Mutating a minibinder against FtsE

The target was the bacterial cell division ATP-binding protein FtsE.

Target sequence: MVRFENVGLRYGMGAEILKDISFTIERQSFQFLTGPSGAGKTTLLRLILLSLRPTRGLISLFGHDALTIDKAGVTDLRRRIGVVFQDFRLLDHLTTYENVALPLRVRGMDEASYRGEVTELLHWVGLGDRMNVPPAVLSGGEKQRAVIARALIVRPELLLADEPTGNVDPSLARRLLRLFTELHKSGTSVVIATHDLALMDQFDGARRLVLGDGRLHIFD

Starting binder sequence: MSSVEKFEELLKEFAEIAVKHNPTDEEIEEYIEKFAEISGDEKFILYLEYFLQIFFDEMDMAKSPERLRDLEKIFLEVLDDILELFRERR

This is the structural model for those sequences.
């Protein structure tokens, strides 16, 4: 579903930040993306999101050549990717329900058509009793589950989570990781970008993509 | 001028362009670079870039004036929240 072939990236006249990246993310796979700060993790995420073009090499998303596809095709590919960001807050003037539904509203869907699905997802993430309250009432853990639900409501084929547990305590981080594994069991491919070694150790057999010195190394 | 005042002015400038016409990929990249110079927060800038791309993707797909007005309204509401988020991180 994601394929990089000899991808290199350089900003301007500087040295290559990514030097020769070749890898795949398979359908219904679960992996961690890790590496030191400044190793290029954010750059790699931007390439997957088609926010950045590589200096050289080929990128394929969902079976399409991402470098030659037209603008409507790029929109279609990005619609199939969900993103969870570290510290991305909910919109304070919206309720929990309205925050989670926002991506569907942005896509032009009528509320009557998605009300049931948003409600069920909120129950699934443990926010059924919180639908009509603003973010200020939510605990930190409740806020993070709402942010994750907002990324999930569009039913992405690929979920990219950028340090999703970076500001939470270890017990909450474990609960959130369990949420991602349940999503994976339901058929979604998951990539969690993190530097939290303890988190990665809790889930044996998860594939690790290790980015260092502009190169990617894969460990099963 | 403070980083918050610089960010707010740049965001308003970008919003004015976006309301008048769908910005080109080059315009988006130029503004992202300017936002990055002011913020220095790579994670915040990744979020901002993604958000802008999602909205312009949907604006390009819009087929009626009513749909464009709905998107524009949501876009401006979210920009206000992005500004608040930037203030909180300073």
């Amino acid at each position: 579903m994601v394929r990089f072939e000899n991808v290199g990236l350089r900003y301007g006249m500087g040295a290559e930040i990514l030097k020769d990246i070749s890898f795949t993310i398979e359908r219904q796979s679960f992996q961690f993306l890790t590496g030191p700060s400044g190793a290029g993790k954010t750059t790699l995420l931007r390439l997957i999101l088609l926010s950045l073009r590589p200096t050289r090499g080929l990128i394929s998303l969902f079976g399409h050549d991402a470098l030659t596809i037209d603008k409507a095709g790029v929109t279609d590919l990005r619609r199939r990717i969900g993103v969870v960001f570290q510290d991305f807050r909910l919109l304070d003037h919206l309720t929990t329900y309205e925050n989670v539904a926002l991506p569907l509203r942005v896509r032009g869907m009528d509320e009557a058509s998605y009300r049931g699905e948003v409600t069920e997802l909120l129950h699934w993430v443990g926010l059924g009793d919180r639908m009509n309250v603003p973010p200020a009432v939510l605990s930190g853990g409740e806020k993070q589950r709402a942010v994750i639900a907002r990324a999930l409501i569009v039913r992405p084929e690929l979920l990219l989570a950028d340090e999703p547990t970076g500001n939470v305590d270890p017990s909450l981080a474990r609960r959130l990781l369990r949420l991602f594994t349940e999503l994976h069991k339901s058929g979604t491919s998951v990539v969690i970008a993190t530097h939290d070694l303890a988190l990665m150790d809790q889930f044996d057999g998860a594939r690790r993509l290790v980015l260092g010195d502009g190169r990617l190394h894969i460990f099963d | 001028m403070s980083s918050v005042e610089k960010f707010e002015e740049l965001l308003k400038e970008f919003a004015e362009i976006a309301v008048k016409h769908n910005p080109t990929d080059e315009e988006i990249e130029e503004y992202i670079e300017k936002f990055a110079e002011i913020s220095g927060d790579e994670k915040f800038i990744l979020y901002l870039e993604y958000f802008l791309q999602i909205f312009f993707d949907e604006m390009d797909m819009a087929k009626s004036p009513e749909r464009l007005r709905d998107l524009e309204k949501i876009f401006l509401e979210v920009l206000d929240d992005i500004l608040e988020l930037f203030r909180e991180r300073r």

All structures and binding changes described here were predicted by computation, and none was observed in an experiment.

1. Given D57Y+R89Y, the binder was predicted to bind much worse than the starting sequence, which remained the working design. In binder helix 3, D57 had formed a salt bridge with target R78 and a hydrogen bond with T75; tyrosine merely lay against T75 and R79. In helix 4, position 89 traded a salt bridge with target D87 for a hydrogen bond. Either lost charge pair could have been responsible.

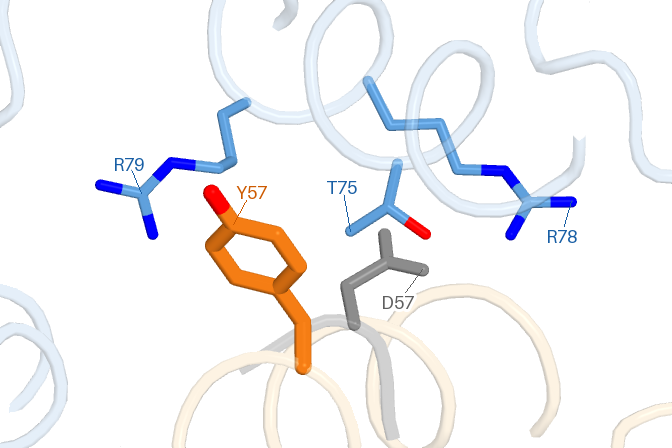
D57Y near target T75, R78 and R79, with the old side chain gray, the new one orange and target residues blue. These views use one predicted model apiece and draw its polar contacts as dashes; some don't hold up in repeat predictions, and the text doesn't count them.

2. The E16K+R67F substitutions were neutral for predicted affinity and were not kept. Binder position 16, in helix 1, had no lasting target contact in either form. In helix 4, R67 had hydrogen-bonded to the backbone of target V106 and R107. Phenylalanine rested against those residues and G108, so packing may have compensated for the missing bonds.

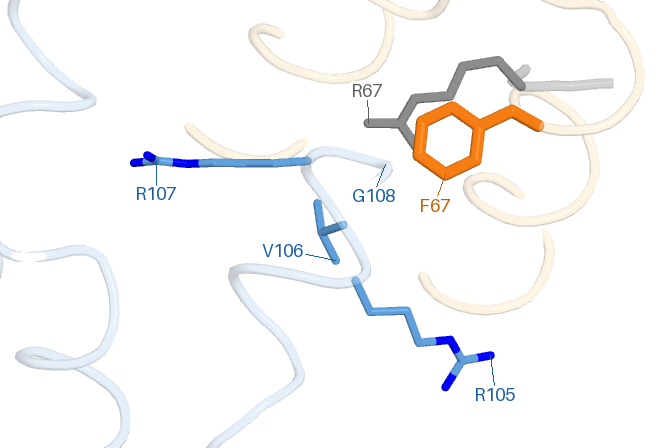
R67F with target R105, V106, R107 and G108.

3. When F55P+D60E was introduced into the working design, modelled binding declined sharply. Binder position 55 lost most of its contact with target V106, while E60 touched target K71 without the former salt bridge. Proline lacks a backbone amide hydrogen and may have distorted helix 3, though its effect was not isolated.

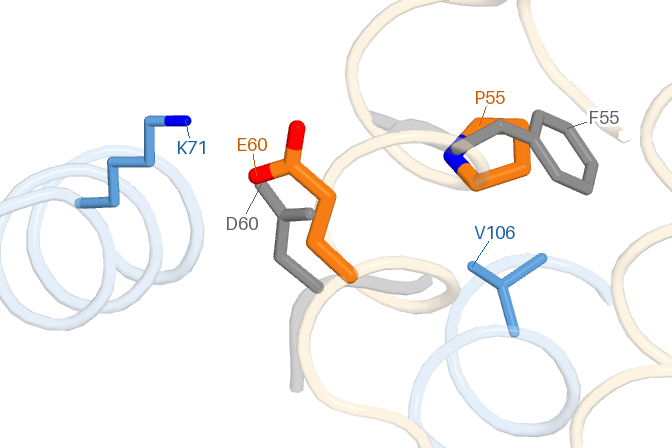
F55P and D60E with target K71 and V106.

4. The D57E+D81I variant was expected to bind less strongly than the working design. The longer E57 kept the salt bridge to target R78 but not the hydrogen bond to T75. In binder helix 4, I81 contacted target R89 and L91 and removed an acid from beside target D92. That apparent relief of repulsion did not yield a net gain.

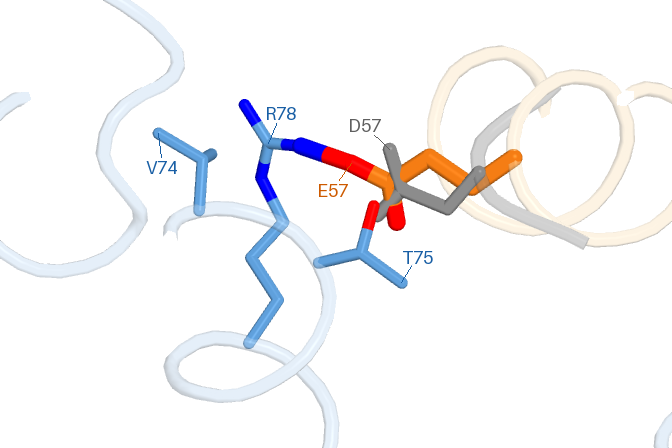
D57E with target V74, T75 and R78.

5. Relative to the working design, L46V+E49Q left predicted complex formation unaffected and was not adopted. In binder helix 3, the smaller V46 lost target L45 but retained T42, R46 and F85. Q49 replaced the salt bridge to target R46 with hydrogen bonds to that residue and the S51 backbone. A smaller hydrophobe and a neutral amide apparently sufficed.

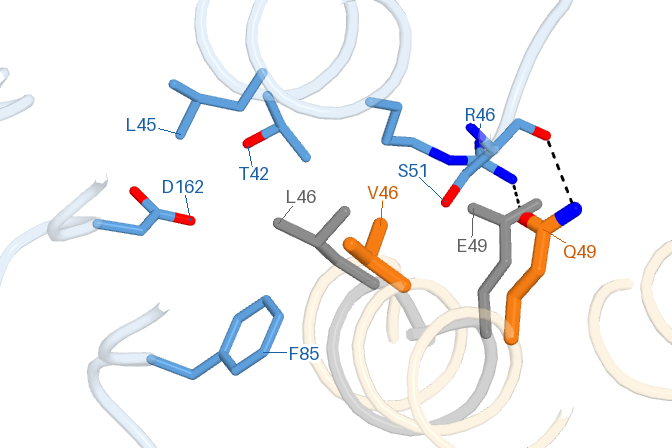
L46V and E49Q with target T42, L45, R46, S51, F85 and D162.

6. With E49Y+E58R, the binder was predicted to bind far worse. Y49 gave up the salt bridge to target R46, although it hydrogen-bonded to target R78 and the L50 backbone. Binder E58, in helix 3, had paired with target R79; arginine instead placed a positive charge beside both R79 and R107. Repulsion there was a plausible cause.

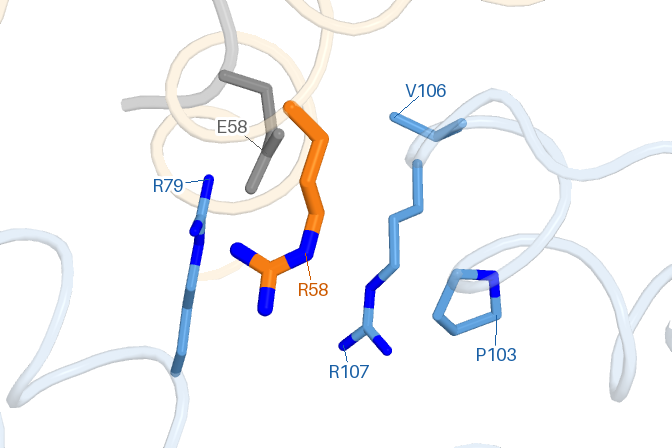
E58R with target R79, P103, V106 and R107.

7. The L46N+R67L substitutions reduced computed affinity. Binder N46 kept only target T42, losing L45, R46 and F85, which suggested that a small polar group suited this partly nonpolar patch less well than leucine or valine. Binder L67 touched only target G108, with neither arginine's hydrogen bonds nor phenylalanine's broader packing. Both changes could have contributed.

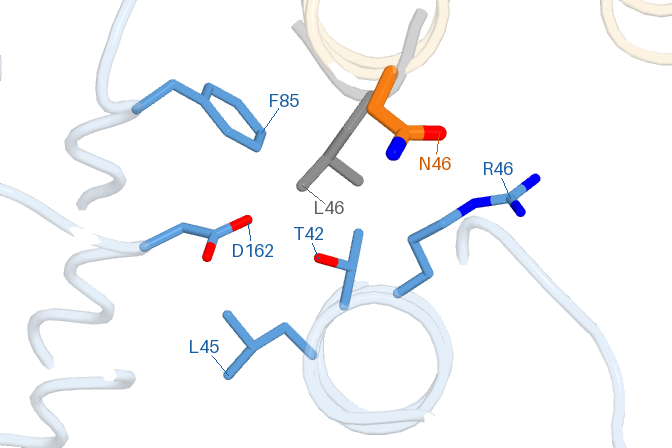
L46N with target T42, L45, R46, F85 and D162.

8. When F55Y+L85Y was introduced, predicted binding held steady, and the working design stayed as it was. Binder Y55 no longer made steady contact with target V106, while Y85, in helix 4, settled against target R89, which leucine had only grazed. The V106 contact therefore seemed dispensable for position 55, consistent with proline having caused a different problem in variant 3.

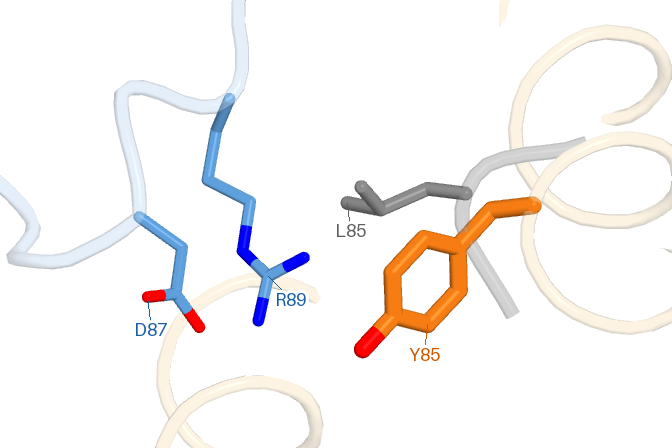
L85Y with target D87 and R89.

9. In the model, the Y47V+D60L variant bound about as strongly as the working design and was set aside. Binder V47, in helix 3, still reached target F85 and F88, so an aromatic ring appeared unnecessary. Binder L60 lay against target K71 without a salt bridge. Losing that bridge was thus an unlikely explanation for variant 3.

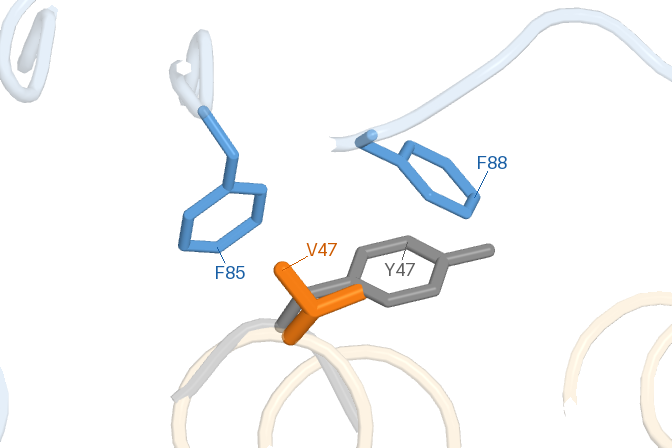
Y47V with target F85 and F88.

10. Relative to the working design, E42M+E49R was predicted to disfavor complex formation. In binder helix 3, M42 lost glutamate's contact with target T42. R49 turned the attraction to target R46 into a pairing of like charges and lost the S51 contact. Since glutamine had been tolerated there, repulsion or bulk seemed likelier causes than the missing acid alone.

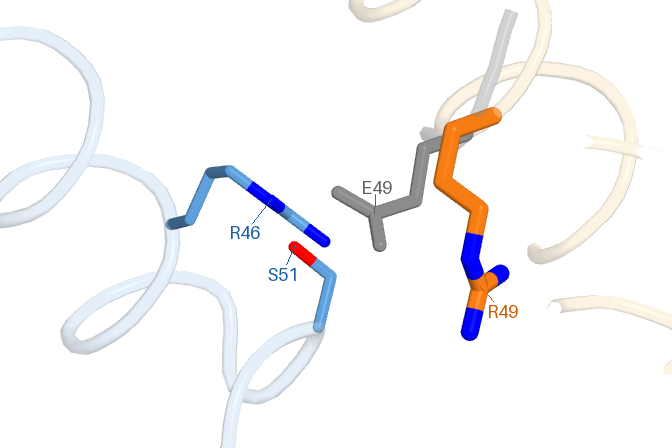
E49R with target R46 and S51.

11. Given K43D+R89A, the binder was expected to bind no differently, and neither mutation was retained. Position 43, in binder helix 3, exchanged a salt bridge with target D162 for an acid beside an acid. Binder A89 lost the bridge to target D87. The contacts did not explain this tolerance, but it pointed to D57Y as the likelier source of the loss in variant 1.

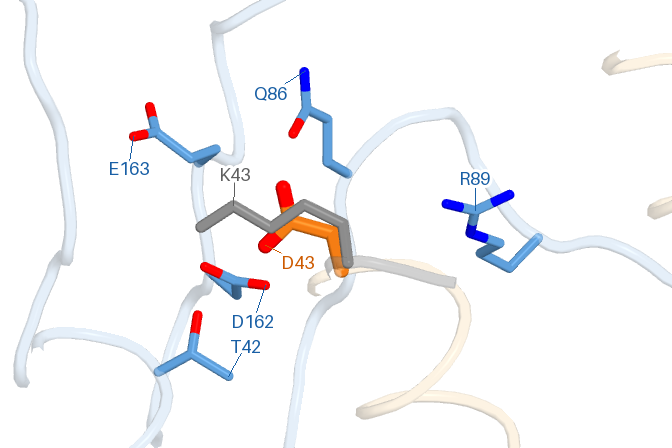
K43D with target T42, Q86, R89, D162 and E163.

12. The D57T+E88K substitutions greatly reduced predicted affinity. Binder T57 still touched target T75 but lost both the hydrogen bond and the R78 salt bridge. In binder helix 4, K88 gave up a bridge to target R89 and only brushed D92. As in variant 1, a large decline accompanied removal of the charge at position 57.

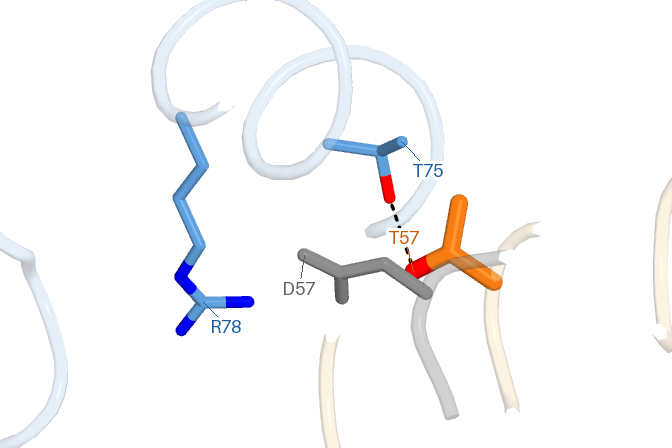
D57T with target T75 and R78.

13. When E58Q+D81R was introduced, computed binding fell steeply. Binder Q58 preserved the packing against target V106 and R107 but lost the salt bridge to R79. Binder R81 kept contact with target L91 while bringing a positive charge near target R89. Together with variant 6, this suggested that position 58 needed its acid, although the arginine at 81 may have shared the blame.

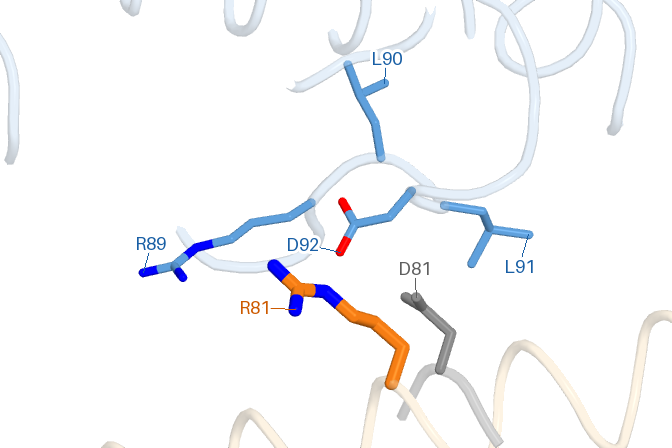
D81R with target R89, L90, L91 and D92.

14. The E77K+L85Q variant was predicted to bind more strongly and became the working design. In binder helix 4, position 77 contacted target H93 before and after. Q85 made a hydrogen bond to the backbone of target L90, where leucine had only skimmed D87 and R89. Binder D81 also gained a bond to the target D92 backbone, and binder F44 and Y47 met target R89. Better anchoring along this loop may have explained the gain, though neither mutation was tested alone. Binder D57's bond to T75 and E88's bridge to target R89 disappeared, so neither looked essential.

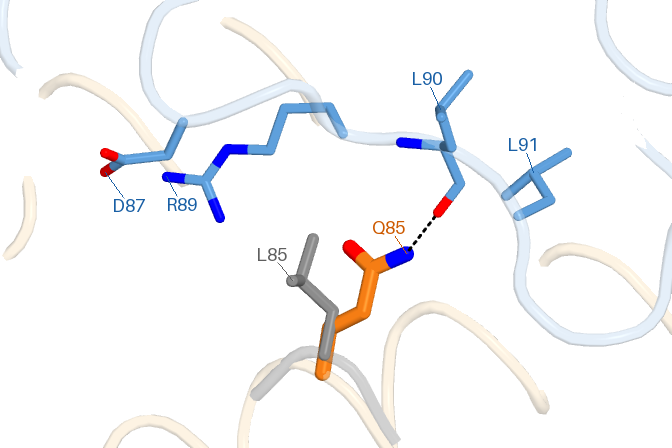
L85Q with target D87, R89, L90 and L91.

15. Relative to the new working design, K43Q+D57E disfavored complex formation in the model and was dropped. Binder Q43 left target D162 to hydrogen-bond with T42 and touch Q86. Binder D57 had bridged both target K71 and R78 in this background, whereas E57 bridged only R78. Position 43 had tolerated even charge reversal, so the longer acid, also present in variant 4, was the stronger suspect.

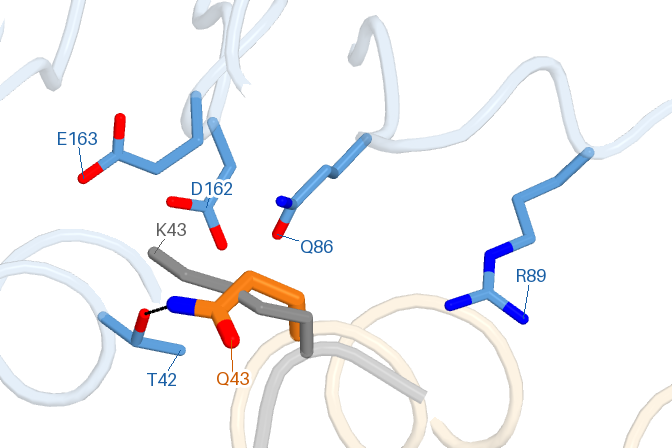
K43Q with target T42, Q86, R89, D162 and E163.

16. With I28K+F51M, the binder was predicted to bind better, and both mutations joined the working design. Position 28, in binder helix 2, had no steady target contact before or after. In helix 3, F51 had only grazed target F85, L102 and R150, and M51 similarly brushed L91 and L102. Binder Q53 lost its contacts with target S51, and binder D25 its bridge to K71. These contacts did not account for the improvement.

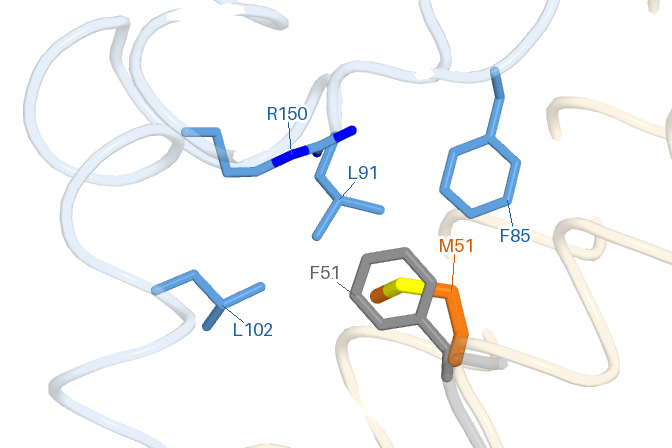
F51M with target F85, L91, L102 and R150.

The best design overall was variant 16, carrying I28K+F51M+E77K+L85Q. It was predicted to bind better than the starting design, with a confidently modelled interface.

Final binder sequence: MSSVEKFEELLKEFAEIAVKHNPTDEEKEEYIEKFAEISGDEKFILYLEYMLQIFFDEMDMAKSPERLRDLEKIFLKVLDDILEQFRERR

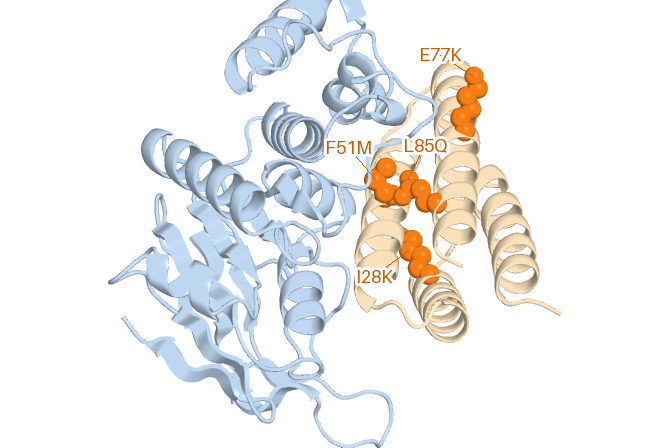
The whole final complex, with the target pale blue, the binder pale orange and side chains that differ from the start as orange spheres.

The predictions favored an interface carried by binder helices 3 and 4, although paired mutations left each residue's role an inference. The clearest preference was for acids facing the target's arginines: aspartate at binder position 57 for R78, and glutamate at 58 for R79. Every variant altering either fared worse. Position 49, facing target R46, accepted glutamate or glutamine.

Nonpolar packing suited the patch around target F85, with leucine or valine at binder position 46, tyrosine or valine at 47, and the unvaried Y50. Position 67 accepted arginine or phenylalanine against target V106 to G108. Along the target loop from L90 to H93, the predictions favored retaining binder D81 and adding Q85, both hydrogen-bonded to the backbone. Q85 was favored together with K77, as was the pair K28 and M51.

The predictions argued against arginine at binder positions 49, 58 or 81, where it met target arginines, and against asparagine at 46 or proline within helix 3. The salt bridges from binder positions 43, 60 and 89 appeared expendable.